A proline in an exposed loop marked the center of the site on this bacterial monooxygenase, with methionines on one side and a phenylalanine on the other. The binder was an antibody Fv, numbered here sequentially along each chain. All structures were computed, and every statement about binding was a prediction drawn from a modeled interface, not a measurement.

Target sequence: MTEEKLPERYVGPVMRVGDLADAVLDAIRIDNNEREIDVDEHASYIRIKVLGLCVIHLDTVSKMVGRKITRGDIEMMMPSFEGFITTTTDSIVFRDKY

Starting design: VH: QVQLVQSGAEVKKPGSSVKVSCKASGGSISDSRTSWVRQAPGQGLEWMGWIFLLFDGTNYAQKFQGRVIITADESSNTAYMELNSLKSEDTAVYYCAKSPRFDFDGPPYNNNYALVIWGQGTMVTVSS VL: DIVLTQTPLSLPVSLGDQASISCRSSQSLLYDDDISLLHWYLQKPGQSPKLLIYKASDRASGVPDRFSGSGSGTDFTLKISRVEAEDLGVYFCSQRLQFTSYTFGAGTKLELK

Modelled complex:
Amino acid sequence: MTEEKLPERYVGPVMRVGDLADAVLDAIRIDNNEREIDVDEHASYIRIKVLGLCVIHLDTVSKMVGRKITRGDIEMMMPSFEGFITTTTDSIVFRDKY
Amino acid sequence: QVQLVQSGAEVKKPGSSVKVSCKASGGSISDSRTSWVRQAPGQGLEWMGWIFLLFDGTNYAQKFQGRVIITADESSNTAYMELNSLKSEDTAVYYCAKSPRFDFDGPPYNNNYALVIWGQGTMVTVSS
Amino acid sequence: DIVLTQTPLSLPVSLGDQASISCRSSQSLLYDDDISLLHWYLQKPGQSPKLLIYKASDRASGVPDRFSGSGSGTDFTLKISRVEAEDLGVYFCSQRLQFTSYTFGAGTKLELK
Repeated sequence: MTEEKLPERYVGPVMRVGDLADAVLDAIRIDNNEREIDVDEHASYIRIKVLGLCVIHLDTVSKMVGRKITRGDIEMMMPSFEGFITTTTDSIVFRDKY
Repeated sequence: QVQLVQSGAEVKKPGSSVKVSCKASGGSISDSRTSWVRQAPGQGLEWMGWIFLLFDGTNYAQKFQGRVIITADESSNTAYMELNSLKSEDTAVYYCAKSPRFDFDGPPYNNNYALVIWGQGTMVTVSS
Repeated sequence: DIVLTQTPLSLPVSLGDQASISCRSSQSLLYDDDISLLHWYLQKPGQSPKLLIYKASDRASGVPDRFSGSGSGTDFTLKISRVEAEDLGVYFCSQRLQFTSYTFGAGTKLELK
């Protein structure tokens, strides 16, 4: 059953271009498939924007890129982000509120 | 090597605002995170937030959310920290500090879990 | 919030002594694999802080090998094998487990007896 909500803002990572950025984008599309997703592409980085909540499951990223990916691996390729971030050994989550 | 030079000491009244500048030389203000850290007299260090101007990214410590504004201007190669609604407990030395440059073309690593270059500090005194 | 507790708060030494400073975290700082996000800074009198050790045990550029860091998870130690006059000042541990949330210990003042 859907609930109407106030407009949310975009959140999510800025990733340096490369195979990991492509895998993160693919994982975000899989694991946030019910949310509005928009991507700003630049020559050396991409800005991935998900409305209200962006969840990165590290297992999904690992499947997309074909190797084990940790939260530290993503951080080393993520110079910036939008929203409030929480990390665990399994996930990175961006929220529009604390 | 990058050097950071901050604006001079300020004396402020409670309820007012202060804006401290941090000018970079020998490198760009925009190509790495610039953090602001304060130190009350005789106390330890307290992180306030950072800006990564290249990406228009800012982040603030929860304690300062809504009171601090961190900006930067690439043309003057300067970062700024503005703290509003000052109270006596905001009396401190305010430092800017930079993380290592993020390398778009280098190997993925090495960053910068730490603050490697620090400004000289700016004393802000809040008294009635 | 993560609290870092340093002991001792004051450490009087003679030049040439070995010194040992402890930092304990209220939560594990183990991030990925065996990486602990614990750093050490030295603030000499009248100066800004300077990075000594990052990721618990890695010396920053230009830091002499008489400085060594050890520990993992919650318990960390900074050792100075032979204290020199230039080593006097306040030592801070710091953590950055969450990407934006730095905290610092209260500091340990290394001073002459």

At the start, heavy-chain Phe52, Phe55 and Phe102 surrounded that proline, target Pro79. The CDR-H3 backbone hydrogen-bonded to target Arg16, while the light chain met the target helix running from Arg71 to Met77.

## Mutant 1

Heavy-chain F55N and F102A were predicted to weaken binding greatly. Phe55, in CDR-H2, had rested against target Val14, Tyr45, Pro79 and Ser80, and Phe102, in CDR-H3, against target Arg16 and Pro79. The mutant could not be placed reliably. Losing aromatic cover around the proline was a plausible cause, though neither substitution was tested alone. The starting design remained the current lead.

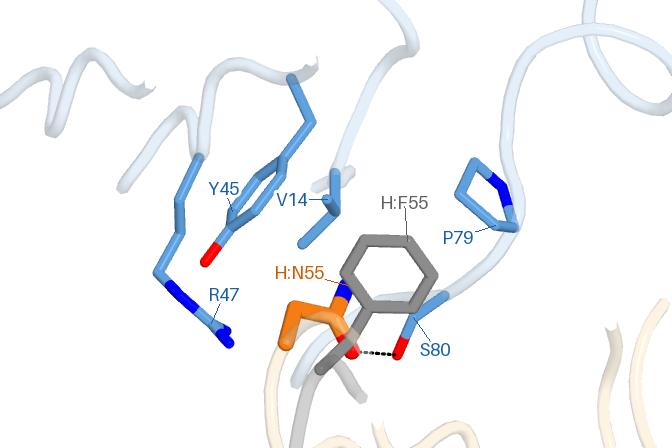
Heavy-chain F55N is shown with the old side chain gray, the new one orange, and target Val14, Tyr45, Arg47, Pro79 and Ser80 blue. Throughout, dashed lines are the polar contacts of just the one model drawn; the text goes by what most predictions agree on, which may be fewer bonds.

## Mutant 2

Following light-chain Y31L and D32S, the target was expected to be bound far better, and this mutant became the current lead. In CDR-L1, Tyr31 had contacted target Arg71 and Gly72, whereas Leu31 lay against Gly72 and Met76. Ser32 gave up the aspartate's hydrogen bonds to target Thr70 and Gly72. Leucine suits a nonpolar methionine, but the pose also shifted and heavy-chain Gln62 gained a hydrogen bond to target Tyr98, so no single contact could take the credit.

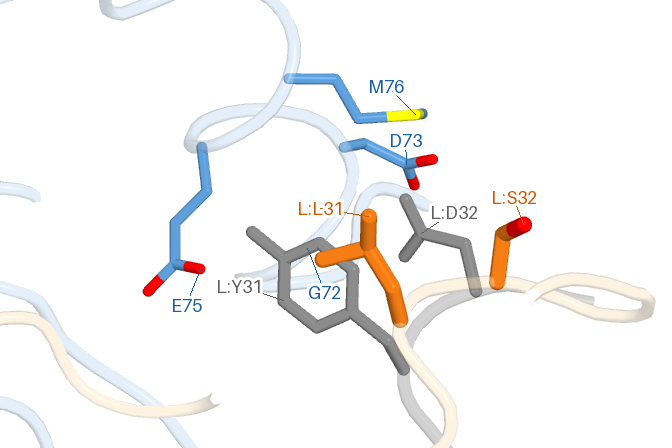
Light-chain Y31L and D32S appear with target Gly72, Asp73, Glu75 and Met76, the old binder overlaid on the new pose.

## Mutant 3

Heavy-chain D56G with light-chain L31K was flagged in the prediction as looser than the current lead. Gly56 lost a glancing contact with target Glu82, Lys31 still lay against target Gly72 and Met76, and heavy-chain Gln62 left target Tyr98. A charge beside methionine, or a more flexible CDR-H2, may have outweighed the contacts gained elsewhere.

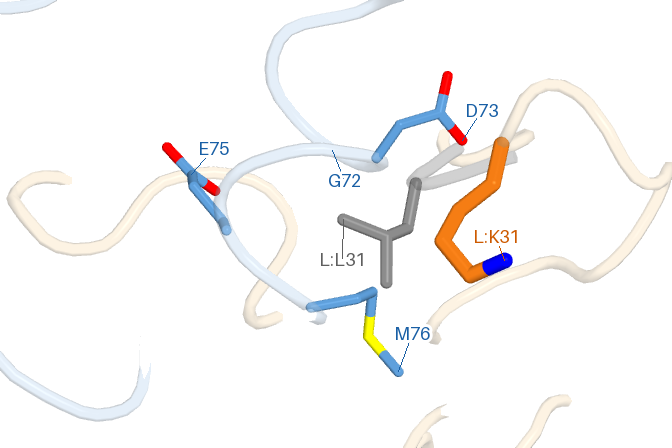
Light-chain L31K is shown beside target Gly72, Asp73, Glu75 and Met76.

## Mutant 4

The heavy-chain G106W mutant was predicted to bind about as well as the current lead and was not kept. Glycine and tryptophan both hydrogen-bonded to target Arg16 through the CDR-H3 backbone. The added ring found no steady partner, which probably explained its indifference.

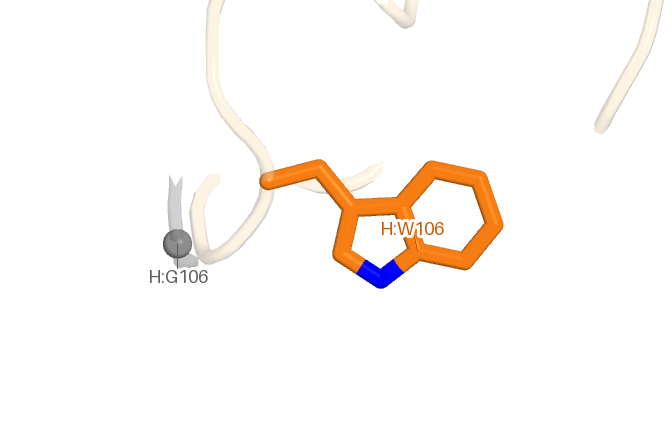
Heavy-chain G106W is shown with the old binder overlaid on the new pose and no target residue near enough to draw.

## Mutant 5

For heavy-chain G57L, the computed call was weaker binding than the current lead. Gly57, in CDR-H2, had only grazed target Ser80 and Phe81. Leucine reached target Arg47, Phe81 and Glu82, but heavy-chain Phe52 came off target Pro79 and heavy-chain Gln62 lost its hydrogen bond. The added bulk seemed to buy new contacts at the expense of better ones.

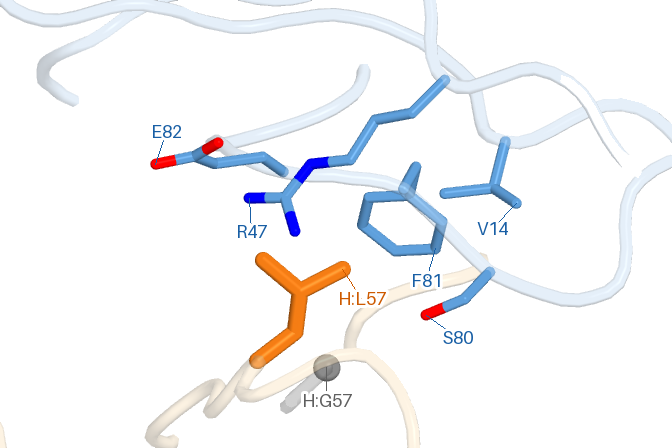
Heavy-chain G57L is shown among target Val14, Arg47, Ser80, Phe81 and Glu82.

## Mutant 6

With heavy-chain P108F in place, the target was predicted to be engaged far worse than by the current lead. Pro108 had nestled against target Met76 and Met77. Phenylalanine made no lasting contact, and heavy-chain Asp103 lost its backbone hydrogen bond to target Arg16. Proline restricts the backbone, so it may have shaped CDR-H3 as well as supplying a compact nonpolar surface.

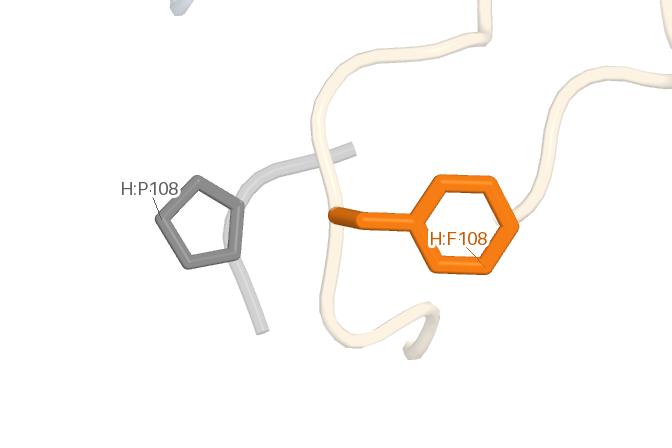
Heavy-chain P108F is shown with the old binder overlaid on the new pose and no target residue in drawing range.

## Mutant 7

Light-chain R96D strengthened predicted binding and was carried forward. Arg96, in CDR-L3, had formed a salt bridge with target Glu75 at the start, but had no stable partner in the current lead. Asp96 only brushed Glu75, and like charges offered no attraction. The benefit was probably indirect, since light-chain Gln98 now settled against target Glu75 and hydrogen-bonded to it and to the backbone of target Met78.

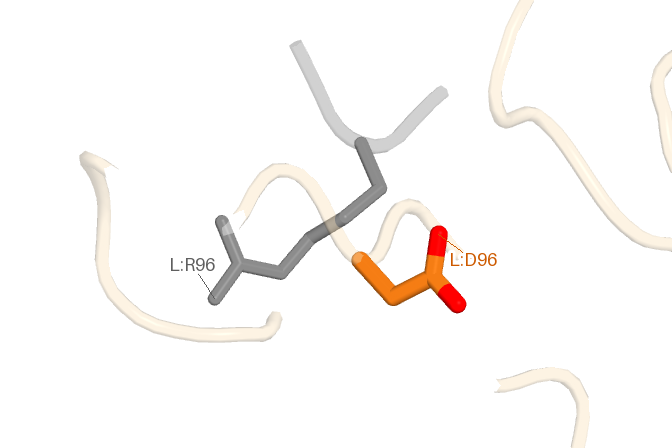
Light-chain R96D is shown with no target residue close enough to draw.

## Mutant 8

Following heavy-chain R33P and T34I, the target was expected to be bound far worse than by the current lead. Arg33, in CDR-H1, had donated a hydrogen bond to the backbone of target Pro79, which proline could not do. Position 34 made no steady contact in either form. Heavy-chain Trp50 and Phe52 also parted from target Phe81 and Pro79, respectively, suggesting that the disturbance spread into CDR-H2.

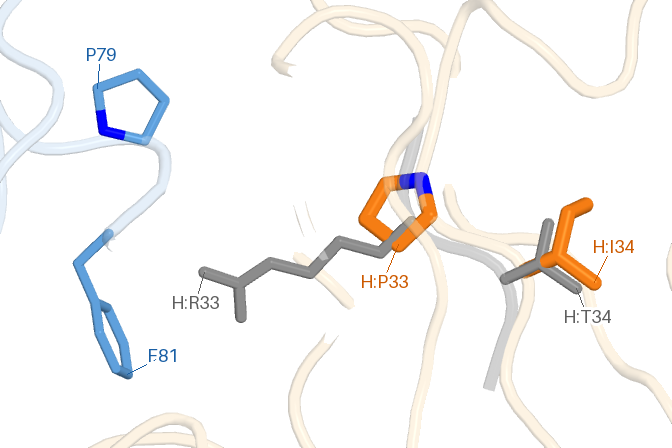
Heavy-chain R33P and T34I are shown with target Pro79 and Phe81.

## Mutant 9

Heavy-chain F52R and P108D with light-chain Q98R were flagged as far looser in predicted binding than the current lead. Phe52 had covered target Pro79, Pro108 had met target Met76 and Met77, and Gln98 had hydrogen-bonded to target Glu75 and Met78. No trustworthy pose emerged, so the new contacts were unknown. Placing charges against this largely nonpolar patch was a likely problem.

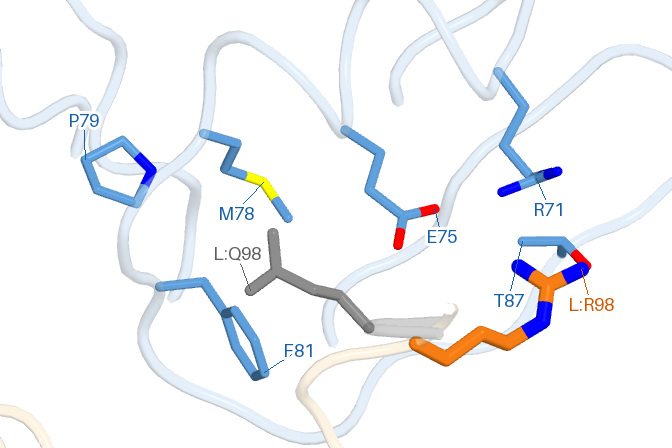
Light-chain Q98R appears with target Arg71, Glu75, Met78, Pro79, Phe81 and Thr87, the mutant overlaid on the earlier design's pose.

## Mutant 10

The mutant with heavy-chain F55W and N59H was predicted to bind far worse than the current lead. Trp55 kept the phenylalanine's partners and added packing against target Arg47, while His59 lay on target Phe81 as asparagine had. The contacts did not explain the loss, although the larger side chains may have strained CDR-H2.

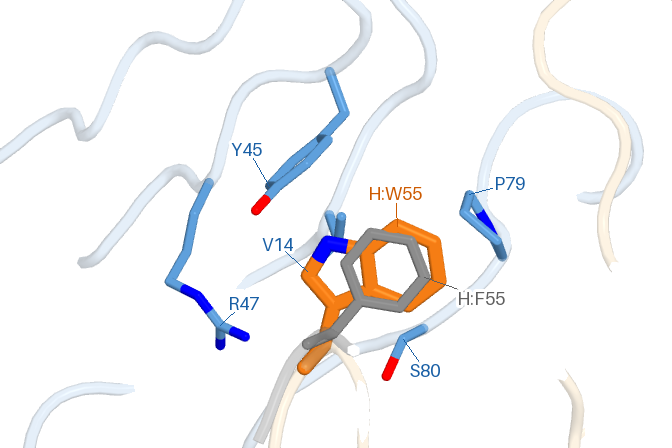
Heavy-chain F55W is shown against target Val14, Tyr45, Arg47, Pro79 and Ser80.

## Mutant 11

For heavy-chain D103P and P108R with light-chain L31I, the computed call was much weaker binding than the current lead. Pro103 lost the backbone hydrogen bond to target Arg16. The pose shifted, and the other substituted positions left the target helix: Arg108 merely skimmed target Phe81 and Glu82, and Ile31 target Tyr45. A reshaped CDR-H3 could have displaced the binder, but the effects were not separated.

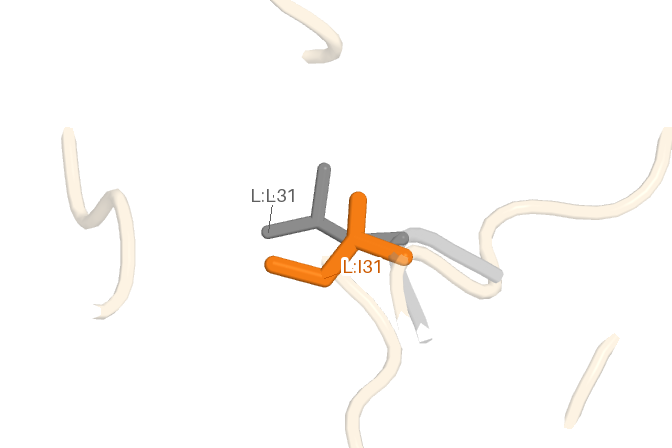
Light-chain L31I is shown with the old binder overlaid on the new pose and no target residue near enough to draw.

## Mutant 12

With heavy-chain F102Y and light-chain D58N and T100F in place, the target was predicted to be engaged better, and all three entered the current lead. Tyr102 kept an aromatic ring on target Pro79, Asn58 in CDR-L2 stayed out of steady contact, and Phe100 in CDR-L3 just reached target Thr87. Heavy-chain Gln62 regained its hydrogen bond to target Tyr98. These modest changes did not single out a cause.

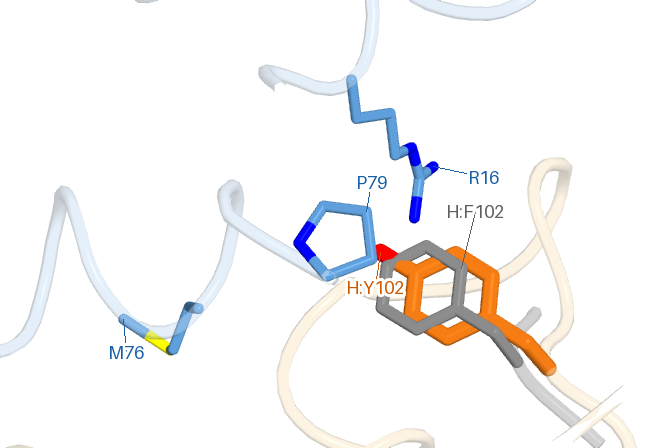
Heavy-chain F102Y is shown with target Arg16, Met76 and Pro79.

## Mutant 13

Heavy-chain Y102F with light-chain L31Y and D96R left predicted binding essentially unchanged, and the current lead stood. Each substitution restored a starting residue. Phe102 met target Arg16 as well as Pro79, Tyr31 traded target Glu75 for Asp73, and Arg96 recovered its salt bridge to Glu75. The earlier gains therefore seemed to depend on context or on the accompanying substitutions, unless opposing effects canceled here.

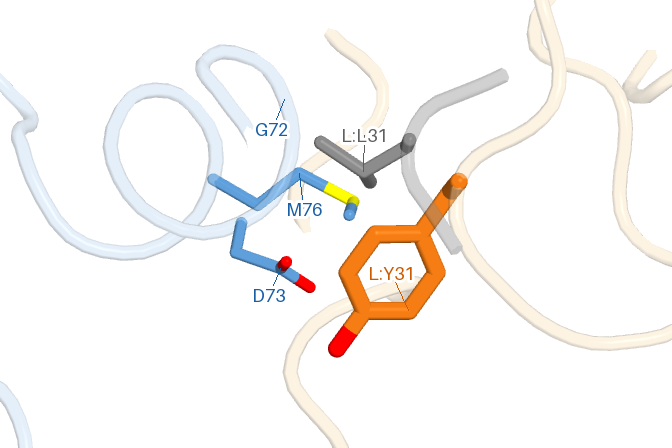
Light-chain L31Y appears with target Gly72, Asp73 and Met76, the old binder overlaid on the new pose.

## Mutant 14

Following light-chain D96Q, the target was expected to be bound about as well as by the current lead, which was retained. Glutamine, like aspartate, only grazed target Glu75. Light-chain Gln98 lost contacts with that glutamate while its neighbors Phe99 and Phe100 gained them. A negative charge at position 96 thus appeared unnecessary.

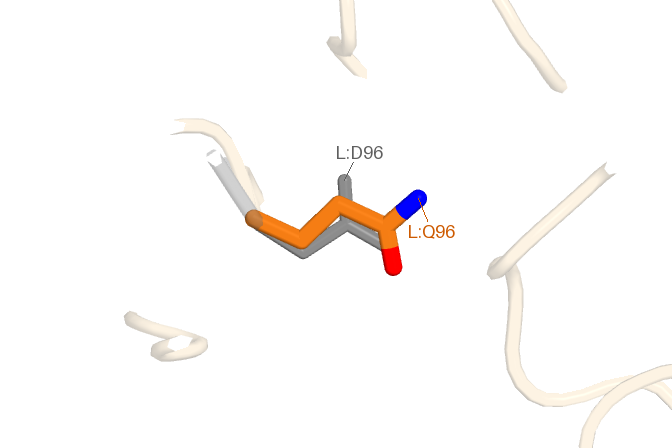
Light-chain D96Q is shown with no target residue in drawing range.

## Mutant 15

Heavy-chain F55L was flagged in the prediction as probably indistinguishable from the current lead and was not adopted. Leucine preserved the packing against target Val14, Tyr45, Pro79 and Ser80, and its backbone still hydrogen-bonded to target Arg47. A nonpolar side chain apparently served this patch without being aromatic.

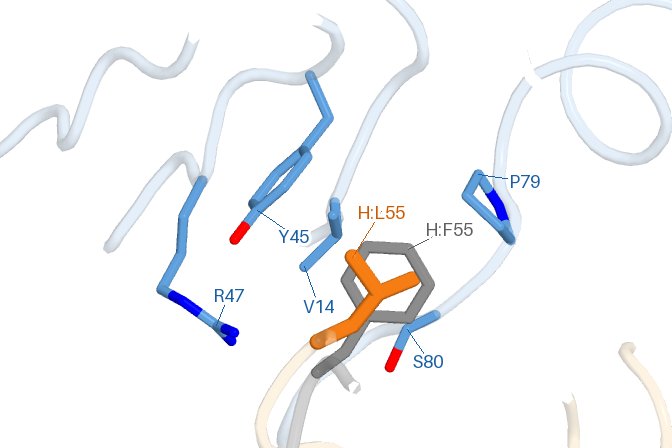
Heavy-chain F55L is shown against target Val14, Tyr45, Arg47, Pro79 and Ser80.

## Mutant 16

The mutant with heavy-chain F104K and light-chain D96L and F99Y was predicted to bind far worse than the current lead. Lys104 kept its backbone bond to target Arg16 but lost the packing on target Tyr45, and Leu96 made no steady contact. Phe99 had sat among target Arg71, Glu75, Met78, Ile85, Thr87 and Ile92, whereas Tyr99 only skimmed Phe81, Ile85 and Thr87. The cost of burying a hydroxyl there, and the missing ring at 104, could each have contributed.

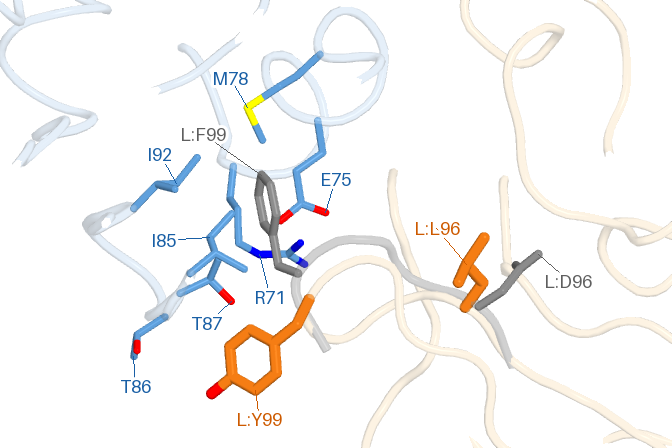
Light-chain F99Y and D96L are shown with target Arg71, Glu75, Met78, Ile85, Thr86, Thr87 and Ile92.

## Mutant 17

For heavy-chain L54I, F104W and D105N, the computed call was weaker binding than the current lead. Positions 54 and 105 stayed at the fringes of target Tyr45 and Arg16, respectively. Trp104 kept the phenylalanine's contacts and added packing on Arg16. Nothing local explained the decline, but light-chain Gln98 lost contacts with target Glu75, Met78 and Phe81, which may have mattered.

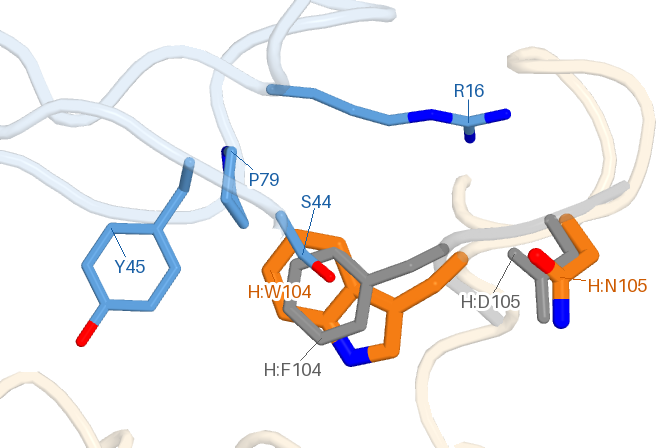
Heavy-chain F104W and D105N are shown with target Arg16, Ser44, Tyr45 and Pro79.

## What the target favored

The best design was mutant 12, with a confidently modeled interface and far better predicted binding than the start. It carried heavy-chain F102Y and light-chain Y31L, D32S, D58N, R96D and T100F.

Final design: VH: QVQLVQSGAEVKKPGSSVKVSCKASGGSISDSRTSWVRQAPGQGLEWMGWIFLLFDGTNYAQKFQGRVIITADESSNTAYMELNSLKSEDTAVYYCAKSPRYDFDGPPYNNNYALVIWGQGTMVTVSS VL: DIVLTQTPLSLPVSLGDQASISCRSSQSLLLSDDISLLHWYLQKPGQSPKLLIYKASNRASGVPDRFSGSGSGTDFTLKISRVEAEDLGVYFCSQDLQFFSYTFGAGTKLELK

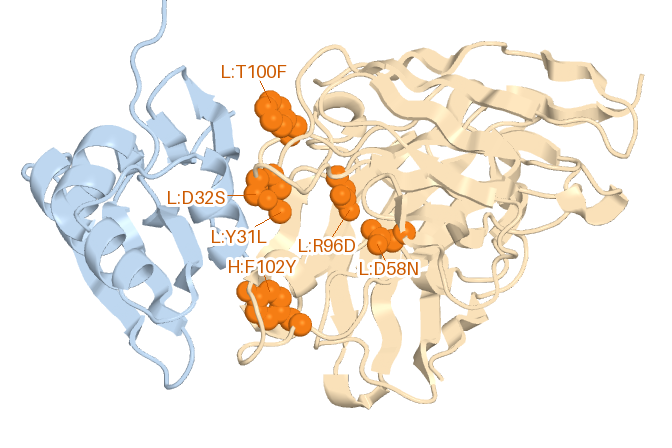
The final complex is shown with the target pale blue, the binder pale orange, and side chains that differ from the start as orange spheres.

The predictions favored a nonpolar collar around target Pro79 and Phe81, built from heavy-chain Trp50, Phe52, phenylalanine or leucine at 55, and phenylalanine or tyrosine at 102, with Arg33 bonding to the target backbone. They also favored a CDR-H3 that presented its backbone to target Arg16, heavy-chain Phe104 to target Tyr45, and heavy-chain Pro108 to target Met76 and Met77.

On the light chain, the favored arrangement set Phe99 against target Met78, Ile85 and Ile92, let Gln98 hydrogen-bond to target Glu75 and Met78, and laid leucine or tyrosine at 31 along the target helix, with serine at 32. Light-chain position 96 and heavy-chain position 106 allowed some variety.

The predictions disfavored leucine at heavy-chain 57 and phenylalanine at heavy-chain 108, each tested alone. On the less direct evidence of combined substitutions, they also argued against charged or polar groups at the nonpolar contacts, new prolines at hydrogen-bonding positions, and larger rings where the existing ones already fitted.